Student: A methionine sits among the charged residues near the N-terminus of the iron donor protein CyaY from Pajaroellobacter abortibovis. How does a nanobody fit around it?

Target: MGRDMESIIYDRRVEDVFRRLDKGLEKVDCSLVDYNREEDVVKMTFRNGKQCVLNTRRAASQIWLAARAKGWHFSYDEASGQWIDGKHGRMELFSTIASIVQEESGLVLQWGE

Starting nanobody: QVQLVESGGGLVQAGGSLRLSCAASGRISSNTWTGWFRQAPGKERDIVAAIFNSGRGTYYADSVKGRFTISRDNAKNTVYLQMNSLKPEDTAVYYCNATRRGEEDGERYTSWGQGTQVTVSS

Folding the sequences together gives this model.
Amino acid sequence: MGRDMESIIYDRRVEDVFRRLDKGLEKVDCSLVDYNREEDVVKMTFRNGKQCVLNTRRAASQIWLAARAKGWHFSYDEASGQWIDGKHGRMELFSTIASIVQEESGLVLQWGE
Amino acid sequence: QVQLVESGGGLVQAGGSLRLSCAASGRISSNTWTGWFRQAPGKERDIVAAIFNSGRGTYYADSVKGRFTISRDNAKNTVYLQMNSLKPEDTAVYYCNATRRGEEDGERYTSWGQGTQVTVSS
């Protein structure tokens, strides 16, 4: 038997997140945001040397984000169809990343699709 | 652990419809995904559609979106897969699955049905 249903659904939703990140960042000037994606890690390095790092956490069905000496733990919210971190007032994943990128680089990201 | 029994498979012409049922032997707890995988000859088993027991969550594989609809009747402990506009590529054994998250991270409780054959002729 293959992986369980929740793990498969999680992986497919994570693939969608990575596709959207790739698309939003693929044409950004790398001197402003140096975007590097490996298996289950996305790393954005800004000109000032600060980083924003996204990791997958399959066991918890979460996406974790670290920046500004803070960490977010996003879970998929079935009602909204969004990745939400309730610890920080229900912040949404893509808006949180956009806020960090704007603060650190001045770039205003547009999330396609 | 619940027992799952699929029914509703059969032979149908392309463009036709079938409805699969997955009856559970007992109550499905909250925080459980219930749905179907399918396995075509020579291929690995892959997810088709799933419905979450609480909330409004559904999931569909891209290949079936717009053609298949998953639904639940809690009074009957049964999940249905309505399959419309069937294609020869949908030919497979369809397996019902229920997966509940345990209390600890990574802990899963999974039940499988024995499968029902769906054959779509051109």

Tutor: All structures and effects here are a model's predictions, plausible but untested by experiment. Numbering runs sequentially along each chain, and mutations are always in the binder. The nanobody's Trp33, Phe37, Ala50 and Asn97 surround the target's Met5, on a helical face with Ile8 and Ile9. The target's acidic Asp4 and Glu6 and basic Arg12 and Arg13 flank this patch. Our baseline is the best design so far.

Student: What do p.Gly35Leu, p.Tyr59Glu and p.Arg108Tyr do together?

Tutor: They are predicted to be very harmful, leaving no reliable pose. Originally, Gly35 grazes the target's Met5, Tyr59 lies against its Ile9 and Arg12, and Arg108 forms salt bridges with its Asp4 and Glu6. Added bulk or altered charge could each be responsible.

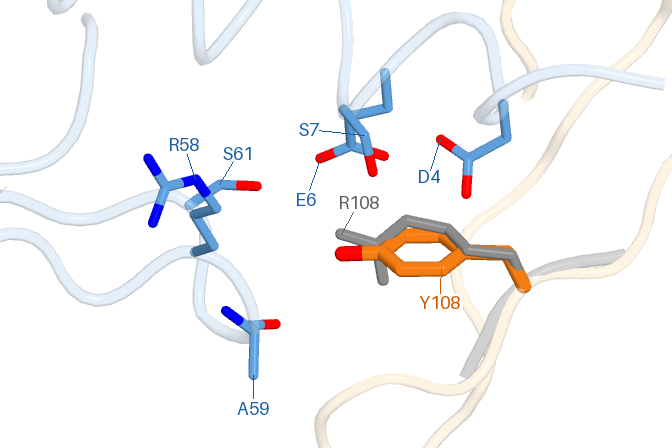
Position 108 with p.Arg108Tyr, overlaid on the earlier pose near target Asp4 and Glu6, with the old side chain gray, the new orange and target residues blue. The close-ups each come from a single predicted structure, whose polar contacts are dashed; only those that persist from model to model count as bonds in the text.

Student: And p.Gly35His alone?

Tutor: A large predicted loss, with no dependable placement. Glycine in CDR1 probably leaves room for the target's Met5 that a histidine ring would fill.

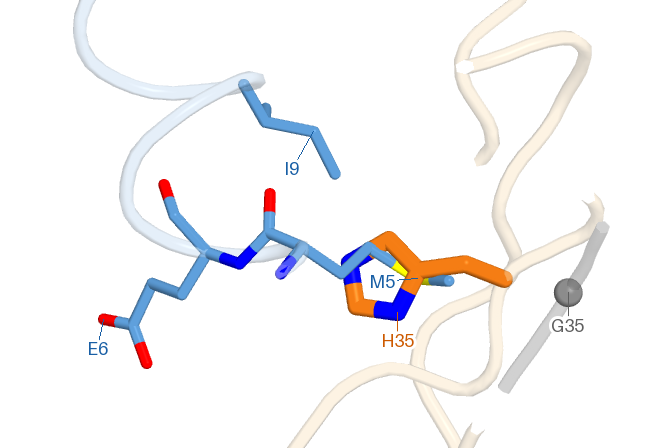
The mutation p.Gly35His on the earlier pose, beside target Met5, Glu6 and Ile9.

Student: How about p.Trp33Gln, p.Asn97Tyr and p.Arg101Tyr?

Tutor: The predicted harm is severe, and the pose is uncertain. Trp33's broad ring covers the target's Met5, Glu6, Ile9 and Glu78, Asn97 touches Met5, and Arg101 pairs with Glu6. The ring and the charge go at once, so blame cannot be assigned.

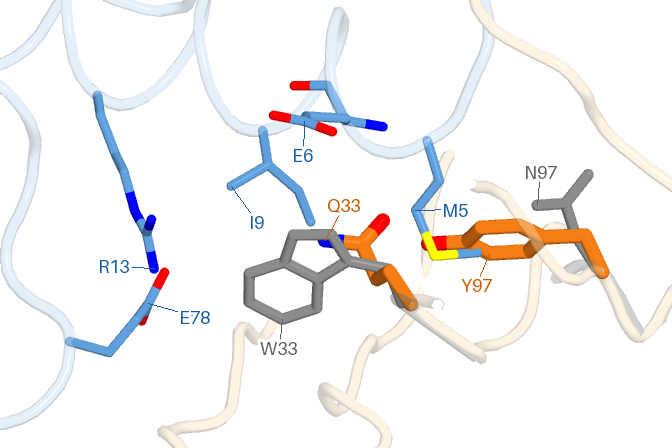
The mutations p.Trp33Gln and p.Asn97Tyr on the earlier pose, near target Met5, Glu6, Ile9 and Glu78.

Student: What about p.Arg108Lys in CDR3?

Tutor: It is predicted to be helpful and becomes the baseline. Lysine keeps the salt bridges to the target's Asp4 and Glu6, though arginine's hydrogen bond to its Ser61 goes, as do contacts from binder Thr99 and Gly106. The compact charged tip may suit this acidic pair, but the contacts alone don't explain the gain.

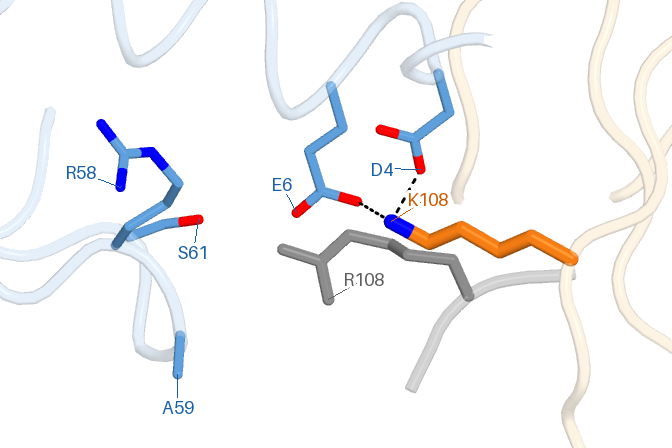
The mutation p.Arg108Lys beside target Asp4, Glu6 and Ser61.

Student: Suppose we add p.Thr58Ser and p.Thr99Val?

Tutor: That brings a large predicted loss and no trustworthy pose. Thr58 hydrogen-bonds to the target's Arg13 through backbone, while Thr99 brushes its Asp4 and Met5. Neither contact explains why such conservative changes cost so much.

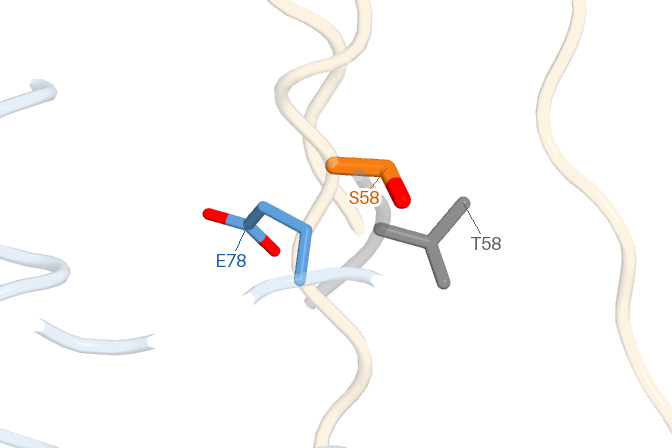
The mutation p.Thr58Ser near target Glu78.

Student: And p.Gly35Ala, p.Arg56Ala and p.Asn97Asp?

Tutor: Predicted to be harmful, again without a settled pose. Arg56 has no lasting contact, whereas Gly35 and Asn97 border the target's Met5. A methyl group or a charge beside that greasy side chain may be unwelcome.

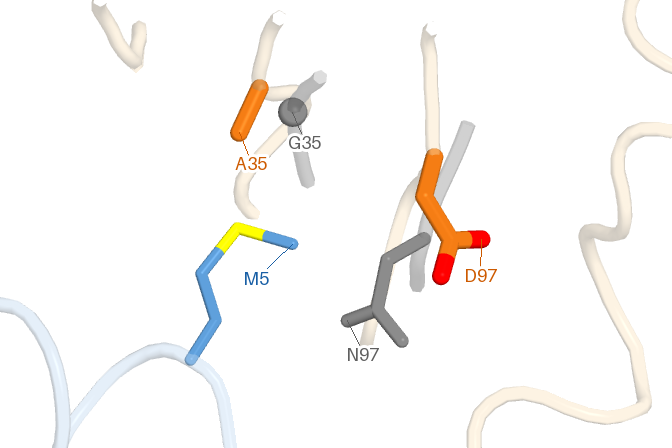
The mutations p.Asn97Asp and p.Gly35Ala beside target Met5.

Student: What if p.Arg56Ala comes with p.Thr99Leu?

Tutor: The pair gives a predicted gain and is carried forward. Leu99 settles against the target's Asp4 and Met5, adding a backbone hydrogen bond to Met5, and Ala56 just reaches its Glu78. Binder Ile47, Ala50 and Asn97 lose some packing. Leucine's longer reach may help, but neither mutation is isolated.

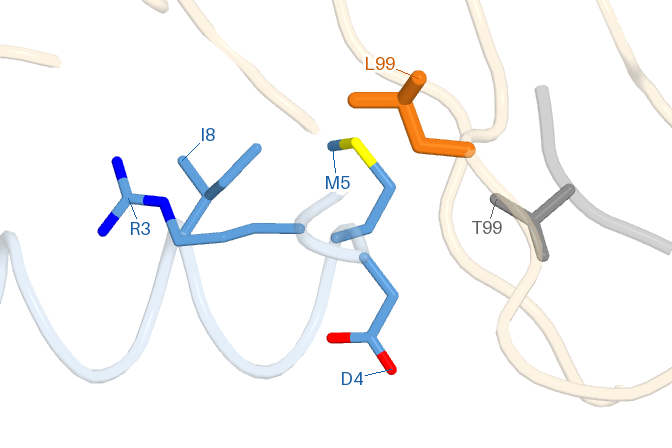
The mutation p.Thr99Leu near target Asp4 and Met5, with the old binder overlaid on the new pose.

Student: How do p.Phe52Ile, p.Gly102Asp and p.Tyr109Thr fare?

Tutor: They are predicted to be very helpful, and all join the baseline. Ile52 in CDR2 rests against the target's Glu78, which phenylalanine does not steadily touch. Binder Ile47 regains the target's Ile9, Asn97 regains Met5, and Leu99 shifts its packing from Met5 to Glu6. Positions 102 and 109 make no stable contact before or after, though they might shape CDR3, so the credit stays shared.

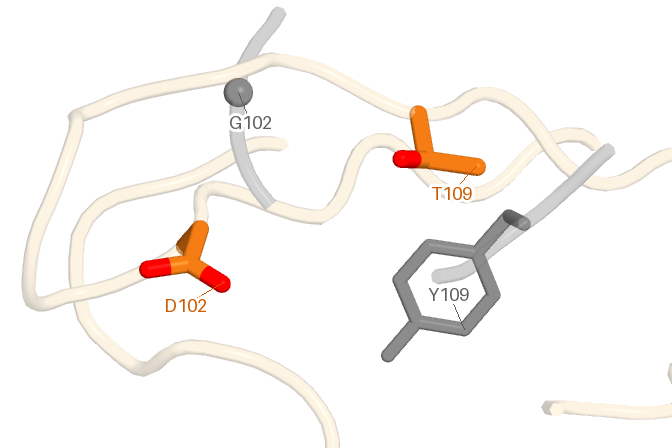
The mutations p.Tyr109Thr and p.Gly102Asp, with the old binder overlaid on the new pose and no target residue close enough to draw.

Student: What follows from p.Ile52Tyr, p.Gly57Asp and p.Lys108Arg?

Tutor: A steep predicted loss. Tyr52 still meets the target's Glu78. Where glycine only skims Glu78, Asp57 presses a like charge against it, while pairing with the target's Arg13. Binder Trp33 loses Glu78, and Arg108 keeps the salt bridges but not the packing on the target's Asp4. Repulsion may contribute.

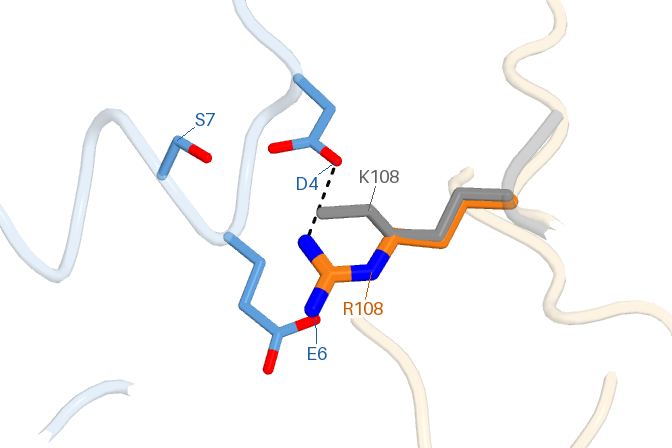
The mutation p.Lys108Arg beside target Asp4, Glu6 and Ser7.

Student: And p.Gly57Ser with p.Lys108Arg?

Tutor: This design is predicted to be very harmful, although Ser57 gains a hydrogen bond to the target's Glu78. Arg108 again gives up packing on the target's Asp4, and binder Leu99 leaves Glu6. That fits the earlier preference for lysine, but losing glycine may matter too.

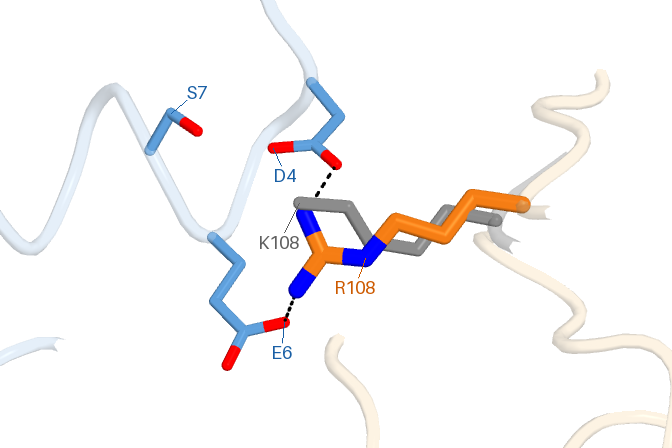
The mutation p.Lys108Arg with target Asp4, Glu6 and Ser7.

Student: What about p.Trp33Tyr, p.Thr58Glu and p.Leu99Arg?

Tutor: The predicted loss is large, and the pose changes. The smaller Tyr33 holds the target's Met5 and Ile9 but not Glu6 or Glu78. Glu58 lacks the backbone bond to its Arg13 and only grazes Arg12. Arg99 swaps leucine's packing for a salt bridge to Glu6, which apparently cannot compensate.

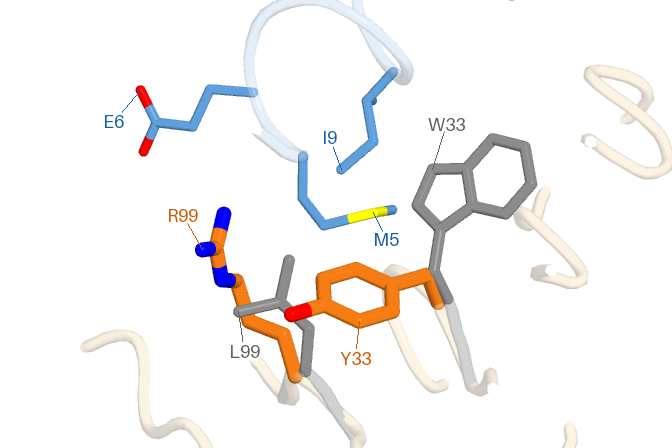
The mutations p.Trp33Tyr and p.Leu99Arg near target Met5, Glu6 and Ile9, with the old binder overlaid on the new pose.

Student: What does p.Gly57Asp do by itself?

Tutor: It is predicted to be very harmful. Asp57 forms salt bridges with the target's Arg12 and Arg13, and binder Thr58 and Tyr59 gain contacts. However, binder Asp46 loses its bridge to Arg12, and Trp33 loses the target's Glu6 and Glu78. The new pairing seems to displace more useful ones.

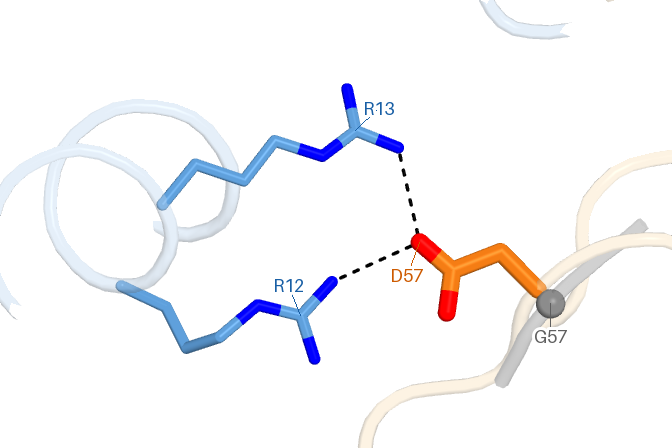
The mutation p.Gly57Asp beside target Arg12 and Arg13, with the old binder overlaid on the new pose.

Student: And p.Thr110Gln?

Tutor: Predicted to be harmless, with no real gain, so the baseline stays. Glutamine leans on the target's Asp4, which threonine scarcely reaches, but this extra contact seems to add little.

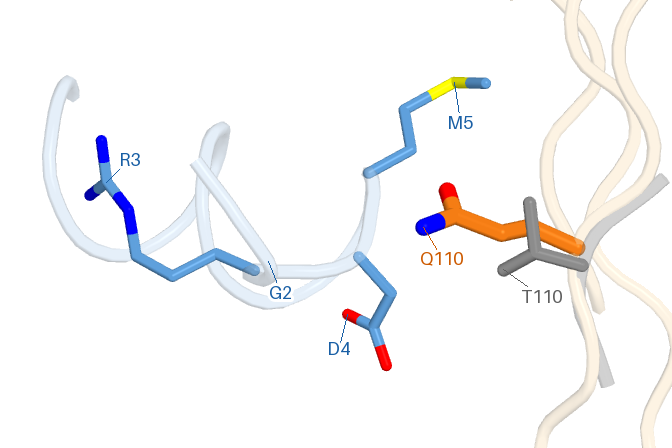
The mutation p.Thr110Gln near target Arg3, Asp4 and Met5.

Student: How about p.Ala50Ser, p.Tyr59Met and p.Arg101Gly?

Tutor: A heavy predicted loss, with no convincing pose. Serine brings a hydroxyl near the target's Met5 and Ile9, methionine replaces the ring on its Ile9 and Arg12, and glycine removes a salt bridge to its Glu6. Any could matter.

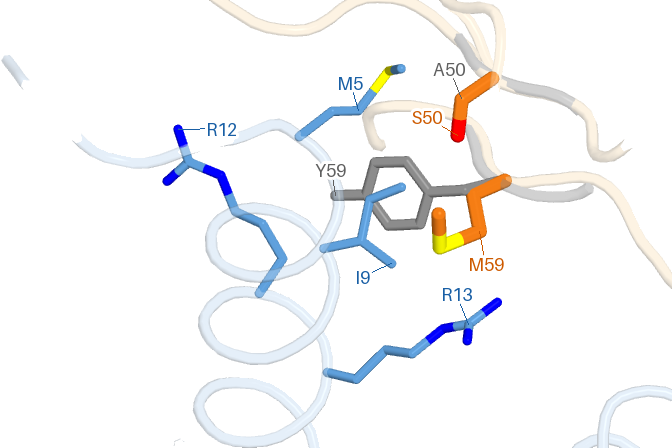
The mutations p.Tyr59Met and p.Ala50Ser on the earlier pose, near target Met5, Ile9 and Arg12.

Student: And p.Gly57Tyr, p.Thr58Tyr and p.Lys108Arg?

Tutor: Together they are predicted to be very harmful, and placement is unreliable. The rings may crowd CDR2 where it approaches the target's Glu78 and Arg13, while the lysine on its Asp4 is replaced as well.

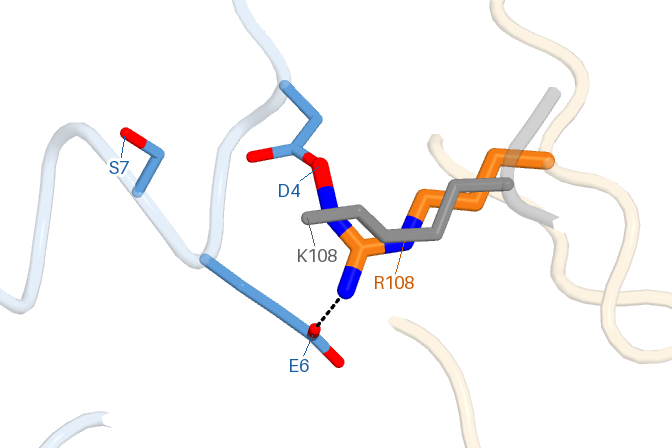
The mutation p.Lys108Arg near target Asp4, Glu6 and Ser7.

Student: What of p.Gly35Val, p.Ala50Gly and p.Tyr59Arg?

Tutor: The model predicts a large loss and finds no secure pose. Valine may crowd the target's Met5, glycine removes a light contact with its Met5 and Ile9, and arginine replaces a packed ring with positive charge near its Arg12.

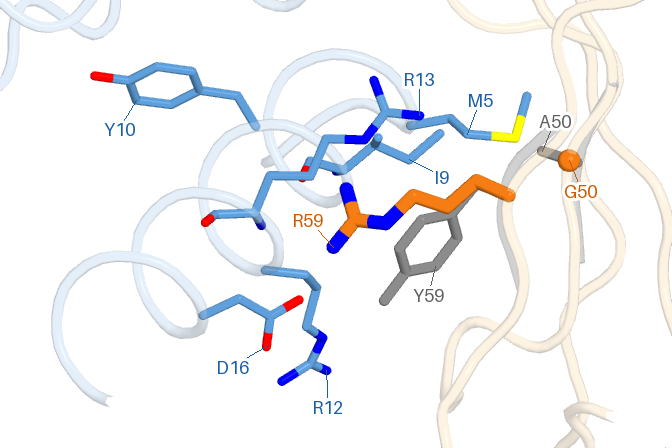
The mutations p.Tyr59Arg and p.Ala50Gly on the earlier pose, near target Met5, Ile9, Arg12 and Arg13.

Student: Which design is best overall?

Tutor: The one carrying p.Phe52Ile, p.Arg56Ala, p.Thr99Leu, p.Gly102Asp, p.Arg108Lys and p.Tyr109Thr. It is a large predicted gain over the start, with a confidently modelled interface.

Its sequence: QVQLVESGGGLVQAGGSLRLSCAASGRISSNTWTGWFRQAPGKERDIVAAIINSGAGTYYADSVKGRFTISRDNAKNTVYLQMNSLKPEDTAVYYCNALRRDEEDGEKTTSWGQGTQVTVSS

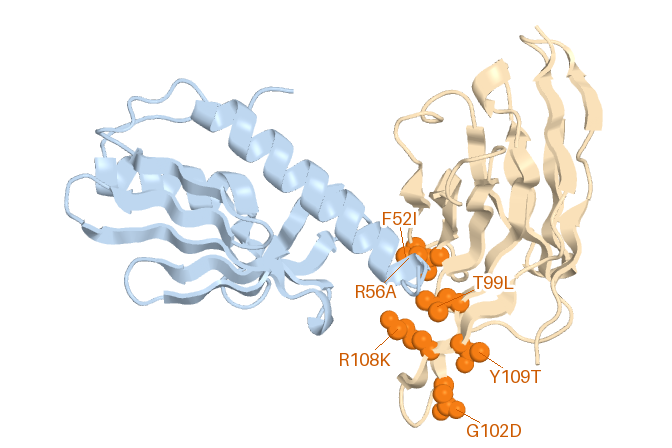
The final complex, with the target pale blue, the binder pale orange and changed side chains as orange spheres.

Student: So what does this target want?

Tutor: The predictions favor covering its Met5, Ile8 and Ile9 with aromatic and aliphatic side chains, here the binder's Trp33, Phe37, Ile47 and Tyr59, with Gly35 leaving room. Its Asp4 and Glu6 suit positive partners, Arg101 and preferably lysine at 108, with Leu99 packed alongside. Its Arg12 pairs with binder Asp46, its Arg13 bonds to Thr58 through backbone, and its Glu78 accepts Ile52, though several of these preferences rest on combined mutations. The predictions argue against replacing the binder's Gly35 or Gly57, and against adding salt bridges at the expense of existing packing.